Shaping a nanobody against YafQ

The starting design is a 126-residue nanobody that sits with all three CDR loops against the bacterial mRNA interferase YafQ.

Target sequence: MKYQLKITRSFKIDYKKLNKQETQDTDEIIKKLLDDSPLEEKNHDHELTGNYSGYRECHVHPDLLLVYKKDSDECVLVMTCYRISSHTNIFDIKKSQKK

Starting design: EVQLVESGGGLVQPGGSLRLSCAASGFDFAYYNMYWVRQAPGKGLEWVATISFVPGERYYVDSVKGRFTISRDNAKKSLYLQMNSLRAEDTAVYYCARLKDDDYLYEPGADQIAYRGQGTLVTVSS

Backbone model:
């Protein structure tokens, strides 16, 4: 089953900052998620809770996190990528003012 | 300013091949999904193919699957459409297209296309 990829502006900004290896590894993880293929255990794919309830996260690298969500939009399966950055950069955004 | 310039159209017989090119400028090409759309005489705009900035993600309308191949060269800021086994129903003006900022869809609607070139005519006729 294939998802349609959607990205946010924040993801695009994050993605532009990645080096070559980070980009390649991120692209591979996104591809697996779009195919609805299971990730490896090292990727720690899981649901987020609290303020981020409904989102999922996985580790492309130990401190390179992909925040995403899988939804259905009018019978089309959609995966939205929200962030690709460090834990601090993603989860401290409310403390560091508006970006 | 965003500019898209298509080329490579022409007259070809059924079963023939053409390669369309699109030169892009005025935006960060490597970080945008790019699209080919076409407009047949007397018809509305039809989506043909999509290539994501995420490598390996390519999508096609069913009528061209297996015959057309979308590709891109980010270093040259160029988009391509290789068209093989052409049929009369492929006759159309072909446009290279980009959506609005932050929009990404594999199959866009006509109202979601923000930028396109002047188009290149492909005529498939005996």
């Amino acid at each position: 089953m294939k998802y349609q990829l959607k990205i946010t502006r924040s993801f695009k900004i994050d993605y532009k900052k990645l080096n070559k290896q980070e980009t390649q590894d991120t692209d591979e993880i996104i591809k697996k998620l779009l195919d609805d293929s299971p990730l490896e255990e090292k990727n720690h794919d899981h649901e987020l809770t609290g303020n981020y309830s409904g989102y999922r996260e996985c580790h492309v690298h130990p401190d390179l996190l992909l925040v995403y969500k899988k939804d259905s939009d009018e019978c089309v399966l959609v995966m939205t990528c929200y962030r690709i950055s460090s834990h601090t950069n993603i989860f401290d955004i409310k403390k560091s003012q508006k970006k | 300013e965003v500019q898209l310039v298509e080329s490579g159209g022409g007259l070809v017989q059924p079963g023939g091949s053409l390669r369309l090119s699109c030169a892009a400028s005025g935006f960060d090409f490597a970080y945008y999904n790019m699209y080919w759309v076409r407009q047949a005489p007397g018809k509305g705009l039809e989506w043909v193919a999509t290539i994501s900035f995420v490598p390996g993600e390519r999508y096609y309308v069913d009528s061209v699957k297996g015959r057309f191949t979308i590709s891109r060269d980010n270093a040259k800021k160029s988009l391509y459409l290789q068209m093989n086994s052409l049929r009369a129903e492929d006759t159309a003006v072909y446009y290279c297209a980009r959506l609005k900022d932050d929009d990404y869809l594999y199959e866009p609607g006509a109202d979601q296309i923000a930028y396109r070139g002047q188009g290149t005519l492909v005529t498939v006729s005996s």

Numbering runs sequentially along each chain, not by an antibody scheme. In CDR1, Asp28 forms a salt bridge with target Lys16, while Tyr31 and Tyr32 lie against the same helix. In CDR2, Phe53, Val54 and Glu57 cover target Leu5, Ile7, Tyr15 and Leu34. In CDR3, Asp102 meets target Arg9, and Tyr104 and Tyr106 lie along the strand around target Leu5. All structures and binding changes here are computed predictions, not measurements. Each design is made from the best so far, called the parent, and compared with it.

Binder Tyr31 rests on target Tyr15 and Lys16 and makes a backbone hydrogen bond to Lys12. Does Y31F improve recognition of the target? No, predicted recognition worsens. The design has no reliable placement, so contacts cannot explain why losing the hydroxyl matters.

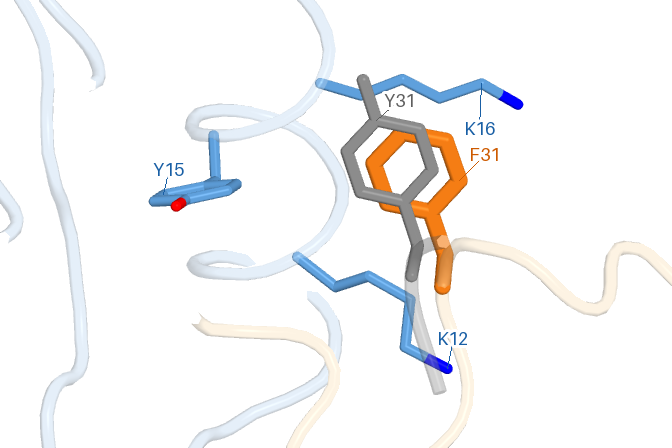
Y31F beside target Lys12, Tyr15 and Lys16, with the old side chain gray, the new one orange and target residues blue. Here and below, any dashes link polar atoms that lie close in one sampled model; the text follows the consensus of the predictions, so the two can differ.

Binder Glu57 touches target Leu34. Is E57Q likely to strengthen binding? Yes, the prediction improves, and this design becomes the parent. Gln57 keeps the same contact, and a neutral amide probably sits more comfortably than a charge beside leucine.

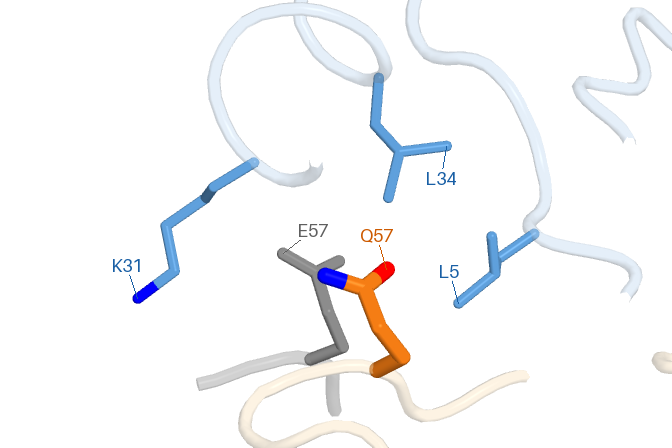
E57Q beside target Leu5, Lys31 and Leu34.

Binder Tyr106 lies against target Gln4. Does Y106P strengthen binding? Yes, modelled binding strengthens, and the change is carried forward. Pro106 still meets Gln4, while binder Pro55 reaches target Asp27 and binder Tyr104 trades target Lys6 for Ile7. Proline restricts the backbone and may hold CDR3 in a better-fitting shape.

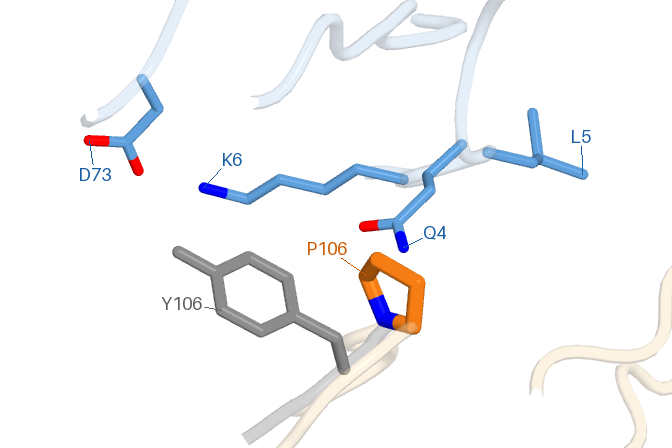
Y106P beside target Gln4, Leu5, Lys6 and Asp73.

In the E57Q/Y106P parent, Asp102 lies against target Arg9 and forms a salt bridge with it. Does D102W reduce the binder's hold? Yes, the predicted hold drops sharply, and no dependable pose emerges. The bulky indole may not fit here, and it cannot replace the charge.

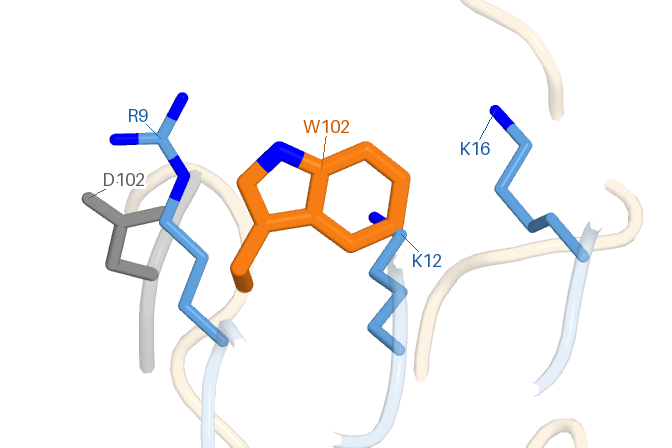
D102W laid onto the parent's pose, near target Arg9, Lys12 and Lys16.

Does Y31W, at the binder tyrosine resting on target Tyr15 and Lys16, weaken or strengthen binding? Neither; computed binding is about steady, and the parent stays. Trp31 keeps both contacts and the backbone bond to Lys12, although binder Asp28 loses its salt bridge. Another ring with a polar group seems an adequate substitute.

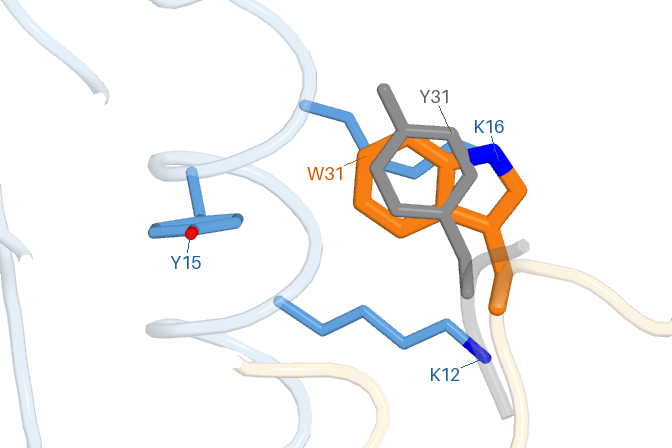
Y31W beside target Lys12, Tyr15 and Lys16.

Y31Q replaces that same ring, next to target Tyr15 and Lys16, with an amide. Is this a better, worse or equivalent binder? A worse one, by prediction. Gln31 keeps the backbone bond and the Lys16 contact but loses Tyr15, and binder Asp28 again loses its salt bridge. Since Y31W tolerates that second loss, the missing Tyr15 contact is the likelier cause.

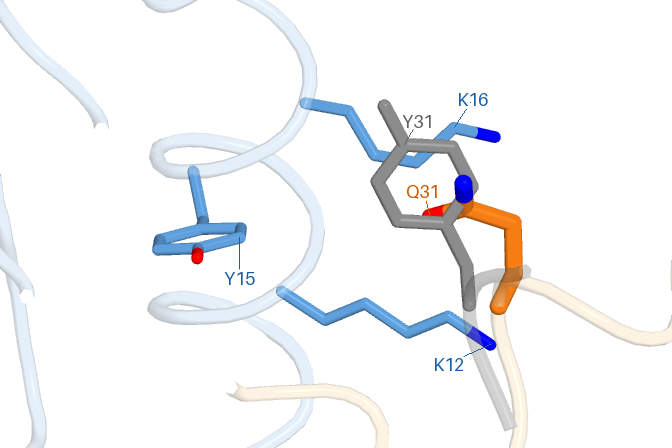
Y31Q beside target Lys12, Tyr15 and Lys16.

Does D102E, which lengthens the binder acid paired with target Arg9, improve recognition? No, predicted recognition is essentially unaffected, and Asp102 stays. Glu102 makes no lasting target contact, which suggests that the Arg9 bridge is dispensable and that tryptophan's trouble is more likely its bulk or hydrophobicity.

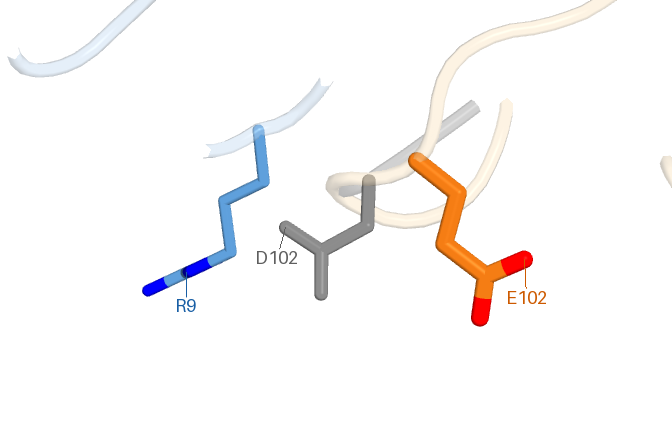
D102E near target Arg9.

Binder Val54 touches target Leu5. Is V54I likely to strengthen binding? No, it is predicted to be neutral, and valine stays. Ile54 reaches target Tyr15 as well as Leu5, so there appears to be room for an extra carbon but little benefit from it.

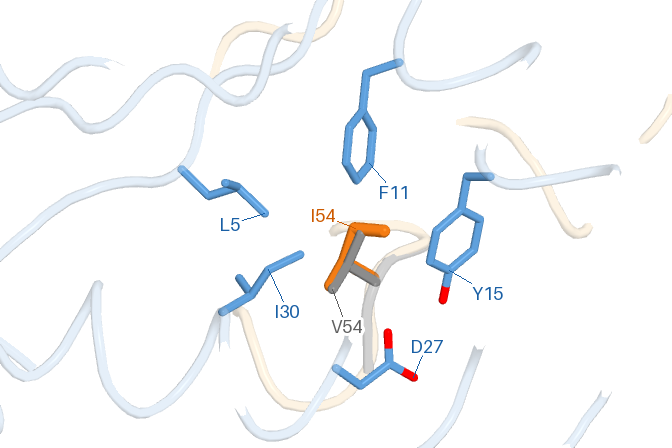
V54I beside target Leu5, Phe11, Tyr15, Asp27 and Ile30.

Binder Tyr59 lies against target Met1 and Gln4 and hydrogen-bonds to the Leu5 backbone. Does Y59L strengthen binding? No, modelled binding gets weaker. Leu59 keeps only Gln4. Binder Val54 gains target Tyr15, and binder Gln57 leaves Leu34 to touch Leu5 and bond to its backbone. These shifts apparently fail to make up for the tyrosine's ring and hydroxyl.

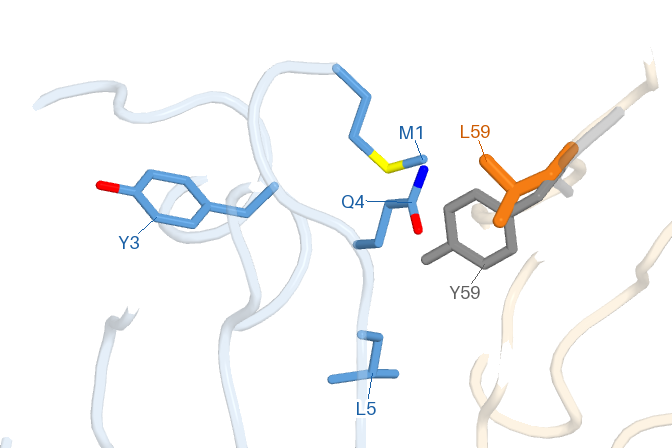
Y59L beside target Met1, Tyr3, Gln4 and Leu5.

Binder Phe53 nestles among target Ile7, Lys12 and Tyr15. Does F53N loosen the hold? Yes, the predicted hold is greatly reduced, and the binder's position becomes uncertain. A small polar amide probably cannot cover the nonpolar surface that the ring does.

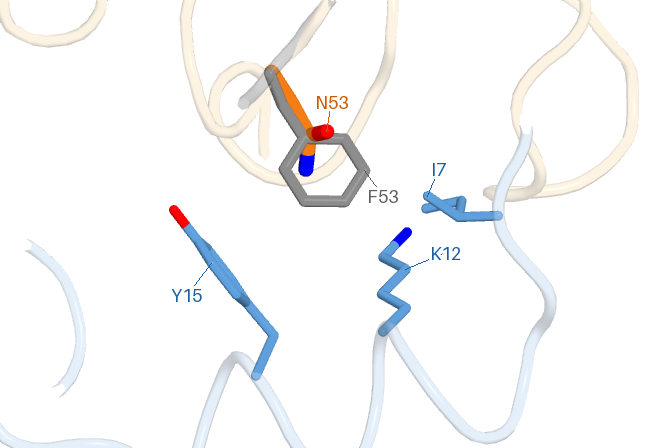
F53N laid onto the parent's pose, near target Ile7, Lys12 and Tyr15.

Binder Pro106 touches target Gln4. Does P106K weaken or strengthen binding? It greatly weakens computed binding. Lys106 still touches Gln4, so the contacts do not explain the drop. A looser loop or a positive charge near target Lys6 could be responsible.

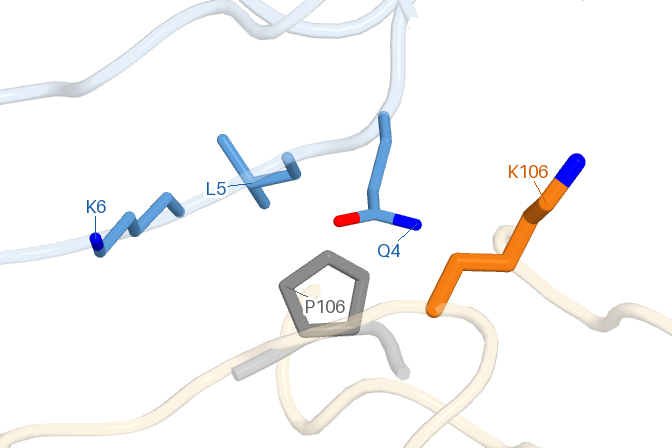
P106K beside target Gln4, Leu5 and Lys6.

V54R puts arginine in place of the binder valine on target Leu5. Is the binder better, worse or equivalent? It is predicted to be far worse, with no trustworthy pose. A long, charged side chain probably cannot settle into a largely hydrophobic patch that accepts valine and isoleucine.

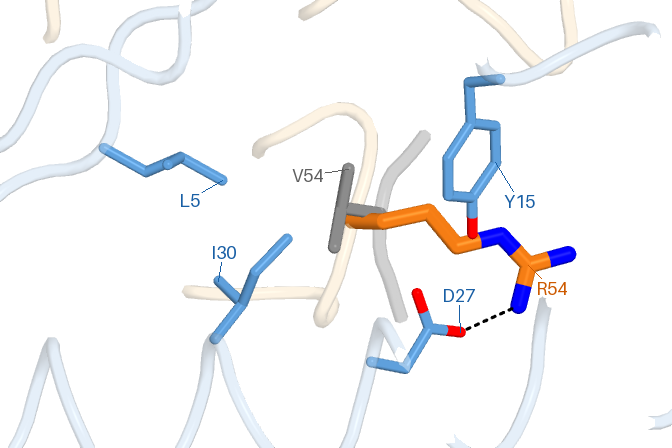
V54R near target Leu5, Tyr15, Asp27 and Ile30.

Does F53W, which enlarges the binder ring among target Ile7, Lys12 and Tyr15, improve recognition? No, predicted recognition worsens severely. The binder cannot be placed with confidence, perhaps because the double ring exceeds the available space.

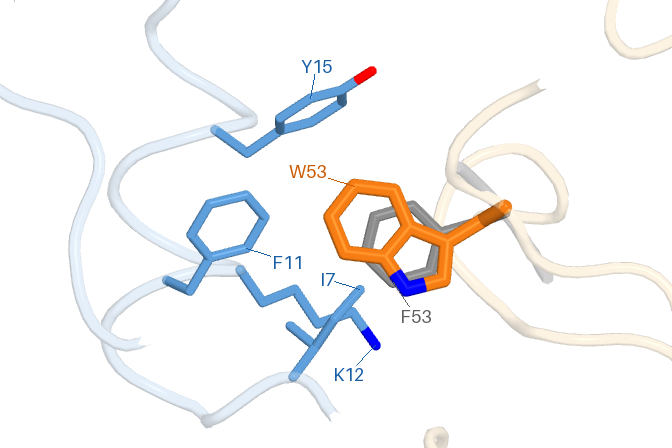
F53W near target Ile7, Phe11, Lys12 and Tyr15.

Is F53Y, which adds a hydroxyl to the ring facing those same target residues, likely to strengthen binding? No, it is expected to weaken it greatly, and again the pose is unresolved. Together, the three substitutions suggest a snug site that tolerates neither added polarity nor added size.

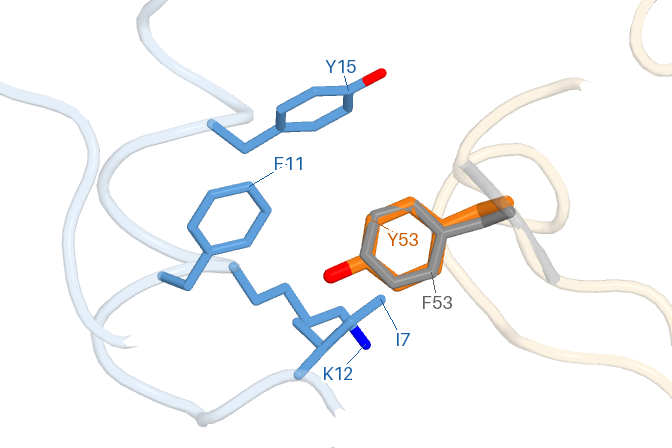
F53Y near target Ile7, Phe11, Lys12 and Tyr15.

Binder Gln57 rests on target Leu34. Does Q57E, restoring the original acid with Pro106 now present, strengthen binding? No, predicted binding gets weaker. Glu57 touches target Leu5 and Leu34 and even forms a salt bridge with Lys2, but the cost of a charge beside two leucines seems to outweigh that gain.

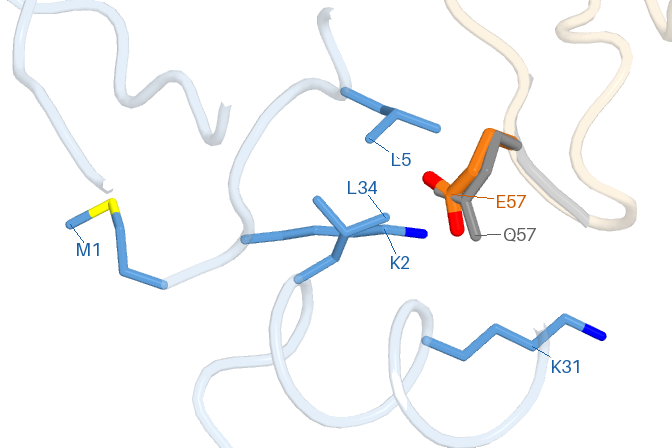
Q57E beside target Lys2, Leu5 and Leu34.

Binder Asp28 forms a salt bridge with target Lys16. Does D28Q reduce the hold? Yes, the modelled hold is reduced. Gln28 hydrogen-bonds to Lys16 instead, and a neutral partner is probably less attractive to this lysine-rich helix.

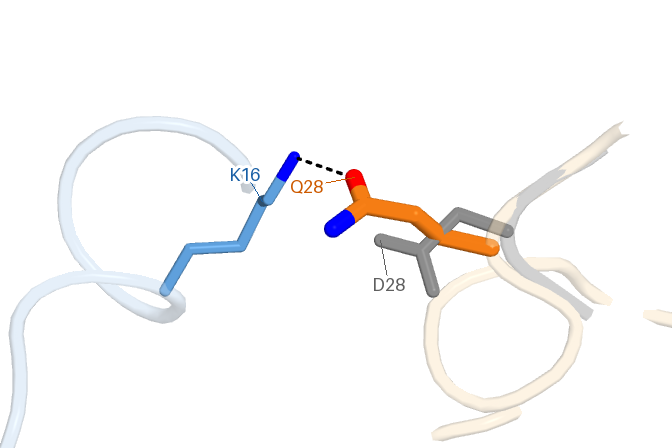
D28Q beside target Lys16.

Binder Pro55 touches target Asp27. Does P55A weaken or strengthen binding? It greatly strengthens predicted binding, and the change is kept. Ala55 makes a backbone hydrogen bond to Asp27 and fits against Asp27, Ile30 and Lys31, while binder Val54 gains target Ile7, Phe11 and Tyr15. In CDR3, Asp102 leaves target Arg9 and Tyr104 leaves Ile7. Unlike proline, alanine has a backbone NH to donate, which may allow the new bond and let CDR2 settle deeper.

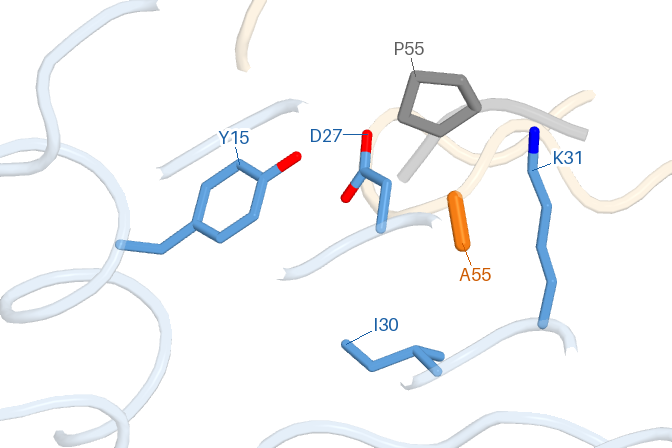
P55A beside target Tyr15, Asp27, Ile30 and Lys31.

The best design overall is P55A/E57Q/Y106P. It is predicted to bind far better than the starting design, and its interface is modelled with confidence.

Final design: EVQLVESGGGLVQPGGSLRLSCAASGFDFAYYNMYWVRQAPGKGLEWVATISFVAGQRYYVDSVKGRFTISRDNAKKSLYLQMNSLRAEDTAVYYCARLKDDDYLPEPGADQIAYRGQGTLVTVSS

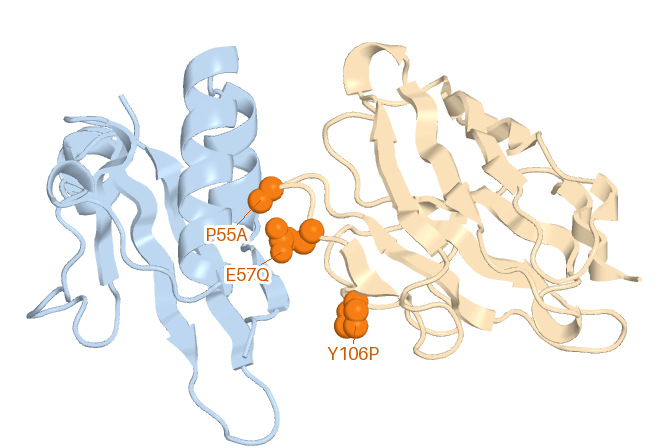
The whole final complex, with the target pale blue, the binder pale orange and the P55A/E57Q/Y106P side chains as orange spheres.

The predictions favor a binder whose CDR2 fits closely into the hydrophobic patch formed by YafQ's Leu5, Ile7, Phe11, Tyr15 and Ile30. On the binder, that means phenylalanine at 53, valine or isoleucine at 54, and alanine at 55, with its backbone bonded to target Asp27. Neutral glutamine at 57 suits the target's leucines, and tyrosine at 59 bonds to the backbone of its strand.

Around this core, they favor tyrosine or tryptophan at binder position 31, aspartate at 28 and proline at 106. Either acid serves at 102, where the final aspartate pairs with target Lys12. They argue against resizing the ring at 53 or making it polar, against arginine at 54, glutamate at 57 and lysine at 106, and against proline at 55 or a bulky aromatic at 102.